Shaping an antibody against a YqcC-like domain

Consider a leucine in a loop of our target, a YqcC-like domain-containing protein. Side chains from both halves of an antibody Fv gather around it, while others reach a neighbouring hydrophobic patch and several charged residues. Every structure and outcome here is computed by a prediction model, not measured.

The target sequence: MVMDARTSEVAGFLLLIEHEMRTQGLWSDKVPTEHDLSSLEPFSVDRLDFEQWVQWIFLPKMKTIVERGQPLPSVSGIWHMAEHVFAQRRGNWKPLLKHFQDFDHLISPAS

The starting antibody: VH: QVQLQQSGPRLVRPSQTLSLTCAISGDSIDTPLVAWSWIRQSPSRGLEWLGRTEVFGSVRNDYAVSVKSRITVNPDTSRNQFTLQLNSVTPEDTALYYCAREITFFDVIAIWGQGTLVTVSS VL: QSALTQPASVSGSPGQSITISCTGTSSDGVDMDYVSWYQQHPDKAPKVLLYEATKRASGVSSRFSGSKSGNTASLTISGLQAEDQADYHCSSYTGPTPYVFGGGTKLTVL

In silico complex, binder last:
Amino acid sequence: MVMDARTSEVAGFLLLIEHEMRTQGLWSDKVPTEHDLSSLEPFSVDRLDFEQWVQWIFLPKMKTIVERGQPLPSVSGIWHMAEHVFAQRRGNWKPLLKHFQDFDHLISPAS
Amino acid sequence: QVQLQQSGPRLVRPSQTLSLTCAISGDSIDTPLVAWSWIRQSPSRGLEWLGRTEVFGSVRNDYAVSVKSRITVNPDTSRNQFTLQLNSVTPEDTALYYCAREITFFDVIAIWGQGTLVTVSS
Amino acid sequence: QSALTQPASVSGSPGQSITISCTGTSSDGVDMDYVSWYQQHPDKAPKVLLYEATKRASGVSSRFSGSKSGNTASLTISGLQAEDQADYHCSSYTGPTPYVFGGGTKLTVL
């Protein structure tokens, strides 16, 4: 099995994202319903808040990919979505947004 | 609600280019985490994924090895549509062609167009 | 043929449970964690039922369930109904190709 060279850095950004979400009070113990977790829309925008998508969909899936050495997904736009969401909220979101930006740049293919 | 509407000629002569258009409603072609693809279906080969375009940010295309030398998928952001061009067709390219919306984070084809039967014949 | 093998046909009586298999090989790079299942009625486009082997798409009945073991994914339909008569396709990721499809399975409801 050949792991992607970026896997170690991806793992690091996942930890930084989780840490910052916990620090900012965005981490919740309330588990979304199976219905809310079954969205096939980007970012589960029809059923979850953005921070719920990060906590319950994005981070668990990425952790599994990293732990099993699976191919990294070809995705982008997480930073763009985060900027939109947090522009509407009071607070200093720059550290969290920087982690999303760095993740998007790292995971973009052939860049 | 996202819908895909296909259009294009149903009869193409051998050696010519097969061209199909897929119009998108209820979503933007440049939506993040989405890819727009073409799949075809024939009795002898079943379902075949042909290729896709991802438009958010910069355009990125992926094509199946079997058709890579002949295929182009082009987005048109101003018309919110994307096209399939398959060059140098033969009767083996006769198939029912679908456009589709993929959710790339899950590697799933969530929405399919209605299908267009294209016959390649003299 | 395809890197994913499905039975050509299966049948069952109303009210019974049936299972359709989708078997890949590790040498073809197939990842059974990313199996999707599609239902296709005659003259209609496929419709997604399951993704990531076990997750149901929105609006899909709980009578449809998925599992995997080794190199085989399975779709199970419980409480079989006449409307379940259709073709069923599996797909998976193979590395350079995001979607390789099985040959399809025709389900007949007796």

Numbering runs sequentially along each chain. Antibody residues carry VH or VL, and unprefixed residues, such as that leucine, L40, belong to the target. Each mutant is built on and compared with the reference, the best design so far.

Is the VH R60→L mutant predicted to hold the target more tightly? Seemingly not; its grip stays similar. Arginine and leucine both rest against the target's P109, which suggests that this contact needs no charge. The starting design remains the reference.

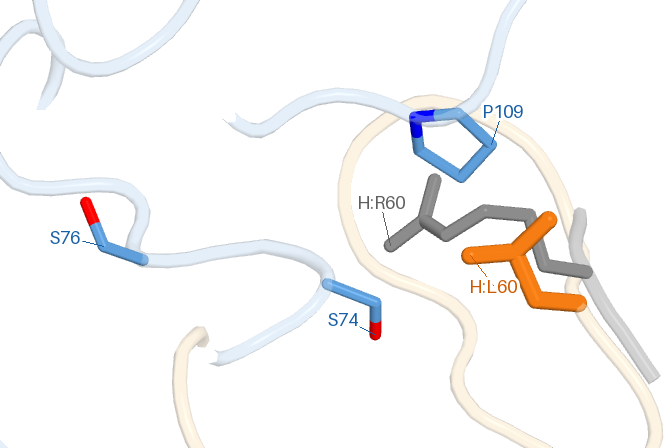
VH R60→L near target S74, S76 and P109, with the old side chain gray, the new one orange and the target residues blue. These views use one predicted model apiece and draw its polar contacts as dashes; a bond that most other predictions lack is treated as absent in the text.

Does the VL D33→E/A57→Y mutant retain less predicted affinity than the reference? Yes, far less. The longer acid keeps the salt bridge to R68 but loses the hydrogen bond to Q70. The tyrosine presses on L40, which alanine only grazed, while VL R56 loses its salt bridge to E34 and VH F105 slips off M62 and P73. Either replacement could be responsible, and neither is kept.

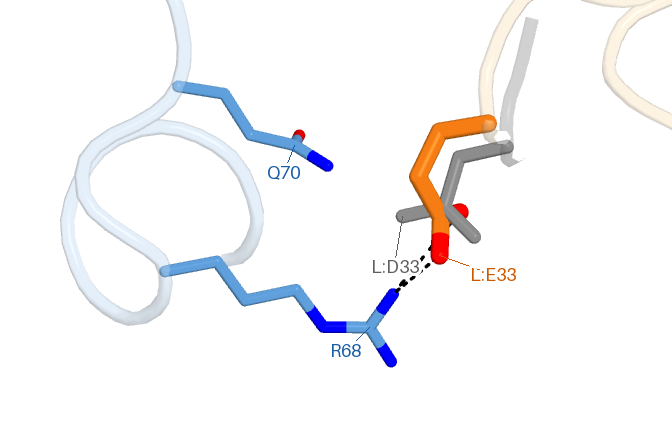
VL D33→E beside target R68 and Q70.

Could VH T104→R/F105→V give the antibody a tighter hold? No, the modelled hold is far looser, and the antibody cannot be placed reliably. In the reference, VH T104 merely brushes S74, but VH F105 lies among W53, I57, F58, K61, M62, P73 and V75, with a backbone hydrogen bond to K61. Valine is probably too small for that largely hydrophobic pocket, although the arginine may also interfere.

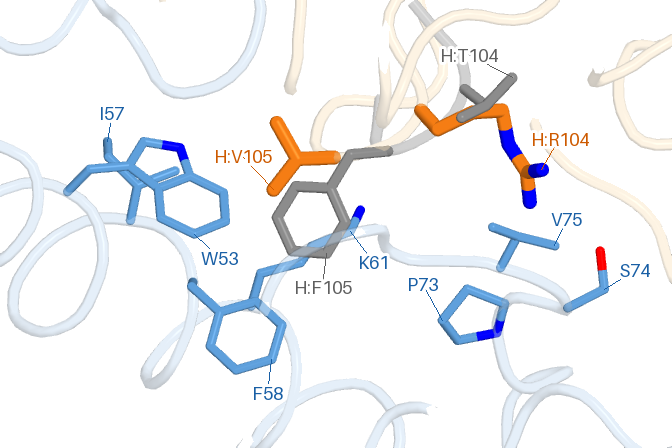
VH T104→R/F105→V with target W53, I57, F58, K61, P73, S74 and V75.

Is the VH E54→Y/F105→E mutant expected to grip more tightly? Seemingly not; its grip loosens greatly. There is no trustworthy complex to inspect, so we reason from the reference, where VH E54 hardly reaches S74. Putting a carboxylate in the phenylalanine's greasy pocket is the likelier problem, but the tyrosine is not tested alone.

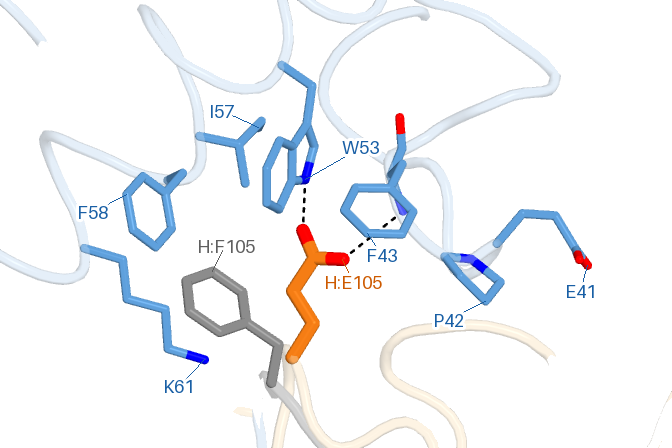
VH F105→E with target residues including F43, W53, I57, F58 and K61.

Does the VL D33→T mutant retain less computed affinity than the reference? No, about the same. Threonine gives up both the salt bridge to R68 and the hydrogen bond to Q70, and only skims those residues. Perhaps these bonds earn little because water competes for them. The reference stands.

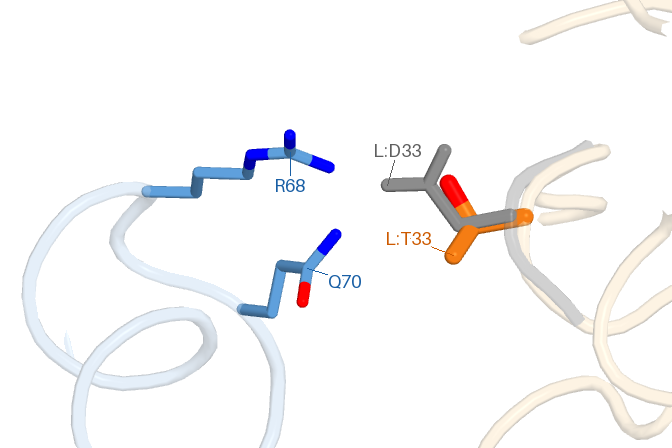
VL D33→T beside target R68 and Q70.

Could VH R60→S/VL A57→Y tighten the hold? No, it is predicted to be much looser. Serine leaves P109, the tyrosine leans on L40, and both VH L33 and VH F105 lose V75. Both mutants carrying this tyrosine fare badly, so we may suspect that its bulk displaces the antibody, though neither isolates it.

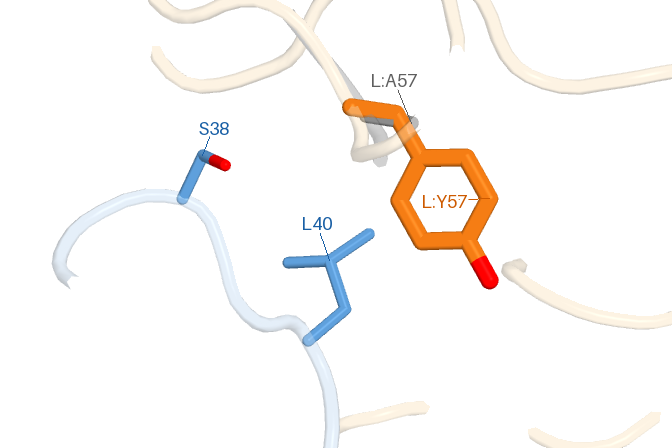
VL A57→Y near target S38 and L40.

Does the VH V108→F mutant hold on more tightly? Seemingly not; its predicted grip loosens sharply. The ring reaches L40, which valine scarcely touched, but VH A110 and VL Y51 lose that same leucine, and VH F105 loses P73. The larger side chain appears to gain its contact by crowding out its neighbours.

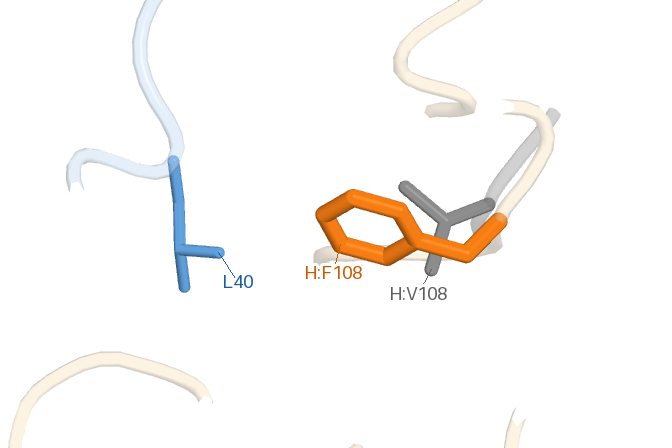
VH V108→F beside target L40.

Is the VH L33→I/F105→Y mutant predicted to retain less affinity than the reference? Yes, far less, and no dependable binding arrangement emerges. In the reference, VH L33 sits against F43, W53 and V75, sharing the latter pair with VH F105. Isoleucine moves a branch toward the backbone, and tyrosine adds a hydroxyl. Both look conservative, yet at least one seems not to fit this closely packed region.

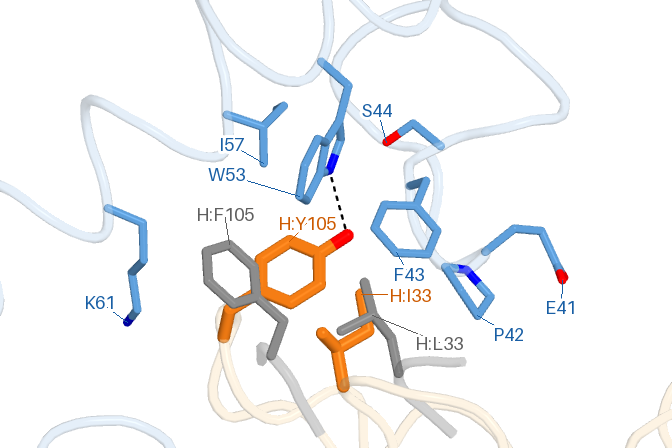
VH L33→I/F105→Y with target residues including P42, F43, W53, I57 and K61.

Could VH E54→K/R101→N give a firmer hold? No, the computed hold is far weaker, and the antibody's placement becomes uncertain. VH R101 forms a salt bridge with E41 in the reference, which a short, neutral asparagine cannot reproduce. That is a plausible cause, although the charge reversal near S74 may contribute. Our reference is still the starting design.

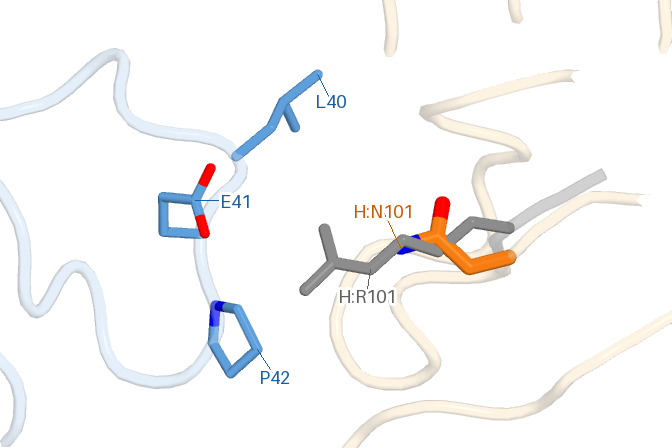
VH R101→N near target L40, E41 and P42.

Is the VL Y93→F/P96→D mutant predicted to hold on more tightly? Seemingly yes. Phenylalanine settles against P71, which tyrosine only brushed, while neither the proline nor the aspartate makes a lasting target contact. Elsewhere, VH T104 closes on S74 and VL D31 hydrogen-bonds to Q70. Losing the hydroxyl may let the ring sit better against P71, but the aspartate could also act through the loop's shape. This mutant becomes the reference.

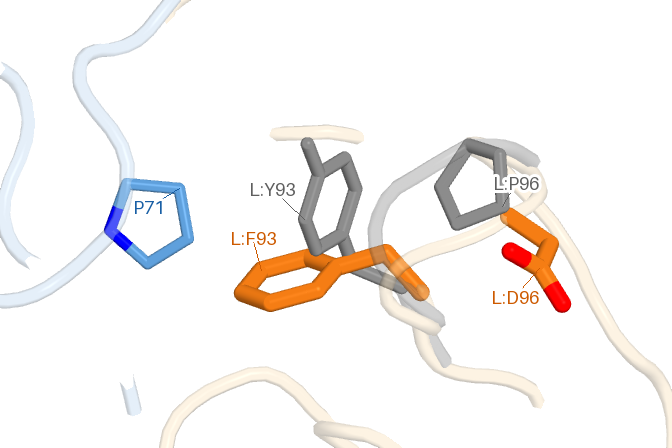
VL Y93→F/P96→D with target P71.

Does the VL Y51→F/G95→P mutant retain less modelled affinity than this reference? No, it has more. The framework ring keeps L40 and adds S38, and the proline lightly touches P71, where glycine had no steady contact. Meanwhile, VH F106 loses L40 and VL S58 loses its hydrogen bond to R47. A less polar ring or a stiffer loop might explain the gain, and both replacements are carried forward.

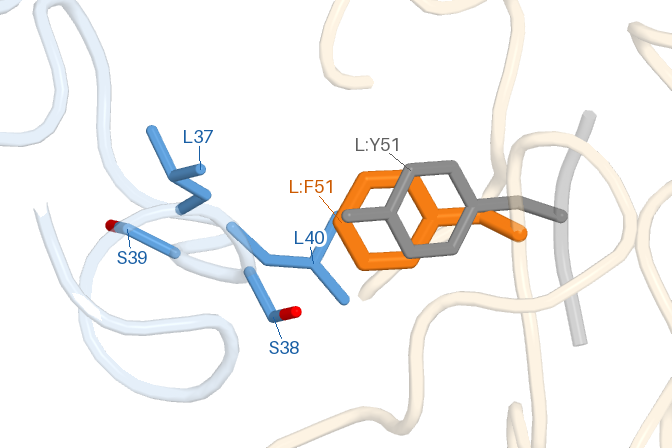
VL Y51→F beside target L37, S38, S39 and L40.

Could VH I103→H give the antibody a tighter hold? Yes, a tighter hold is predicted. Histidine lies against L40 as isoleucine did, and now VH F106 and VH V108 join it. VL D33 takes over from VL D31 in bonding to Q70, while VH F106 leaves K61 and VL F51 leaves S38. The flat ring may let its neighbours close around the leucine. This mutant is the new reference.

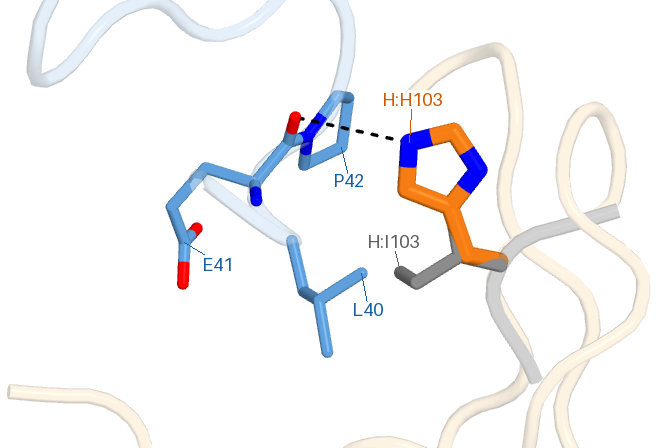
VH I103→H near target L40, E41 and P42.

Does the VH H103→W/VL Y34→Q mutant grip more tightly? Seemingly not; its computed grip is far looser. Tryptophan covers S39 as well as L40, and glutamine trades the tyrosine's packing and hydrogen bond at Q70 for a hydrogen bond to K61. VH E54 and VH T104 also lose hydrogen bonds to S74. Excess bulk, the missing tyrosine or both could be responsible, and neither replacement is kept.

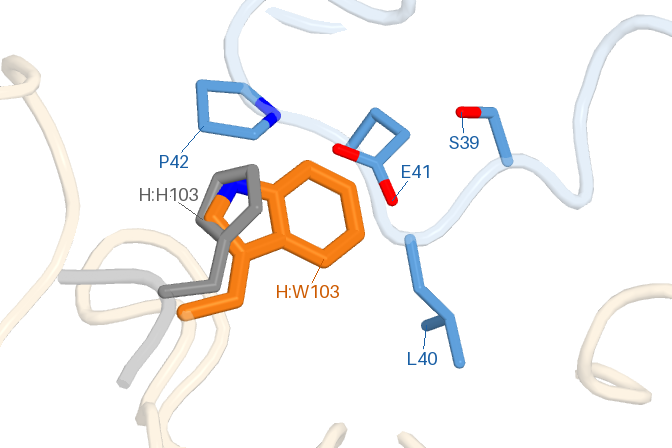
VH H103→W near target S39, L40, E41 and P42.

Is the VH F56→S/F106→E mutant expected to retain less affinity than the reference? Yes, it retains less. Serine abandons the ring's contacts with S76, G77 and H80. Glutamate exchanges packing against L40 and I57 for a salt bridge to K61, but VL E52 loses its own bridge to that lysine. The mutant apparently gives up aromatic packing merely to change the lysine's partner.

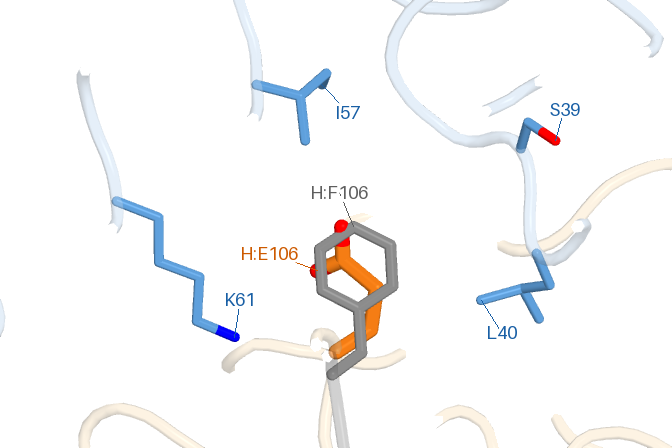
VH F106→E with target S39, L40, I57 and K61.

Could VL R56→L strengthen the hold? No, the predicted hold stays similar. The salt bridge to E34 disappears, leucine just grazes S38, and VL D31 regains its hydrogen bond to Q70. The bridge seems dispensable, or its loss is offset. The reference is unchanged.

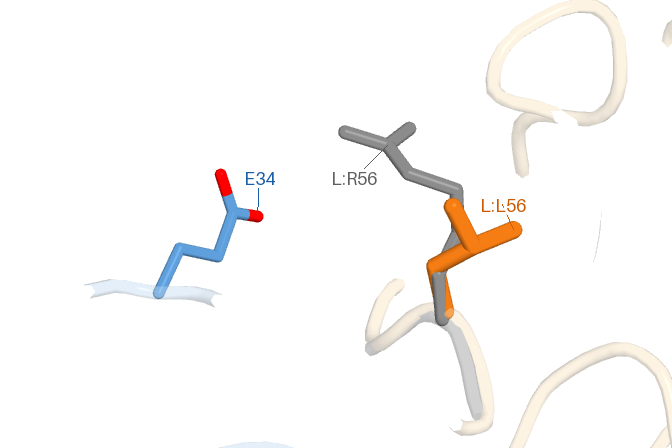
VL R56→L beside target E34.

The best design overall therefore carries VH I103→H and VL Y51→F/Y93→F/G95→P/P96→D. It is predicted to bind far better than the start, with a confidently modelled interface.

Its sequence: VH: QVQLQQSGPRLVRPSQTLSLTCAISGDSIDTPLVAWSWIRQSPSRGLEWLGRTEVFGSVRNDYAVSVKSRITVNPDTSRNQFTLQLNSVTPEDTALYYCAREHTFFDVIAIWGQGTLVTVSS VL: QSALTQPASVSGSPGQSITISCTGTSSDGVDMDYVSWYQQHPDKAPKVLLFEATKRASGVSSRFSGSKSGNTASLTISGLQAEDQADYHCSSFTPDTPYVFGGGTKLTVL

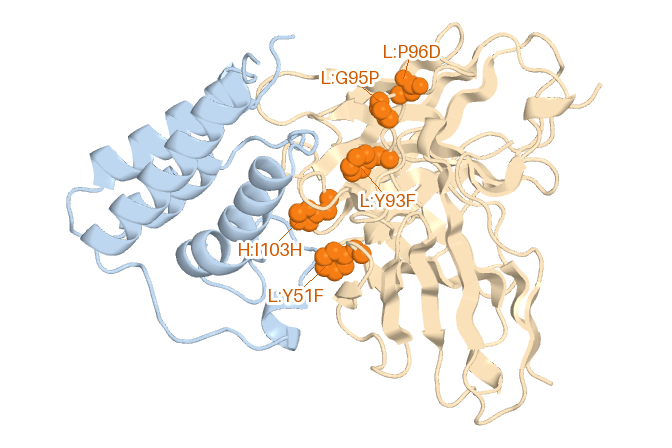
The whole final complex, with the target pale blue, the antibody pale orange and the side chains that differ from the start as orange spheres.

What, then, does this target want? The predictions favor phenylalanine at VH 105 in the pocket around I57, F58 and V75, with leucine at VH 33 beside it. Around L40 they favor a close-fitting collar of histidine at VH 103, phenylalanines at VH 106 and VL 51, and small side chains at VH 108 and VL 57. They also favor VL F93 against P71, along with VL P95 and VL D96, and keeping VH F56 against H80 and VL Y34 against Q70. Most of these preferences come from paired replacements, so individual credit is tentative.

Among the charged contacts, the predictions support keeping VH R101 with E41 and VL E52 with K61, whereas the bridges to R68 and E34 can each go at little computed cost. They discourage shrinking the pocket's phenylalanine or making it more polar, and adding bulk around L40, where a new contact can cost those already in place.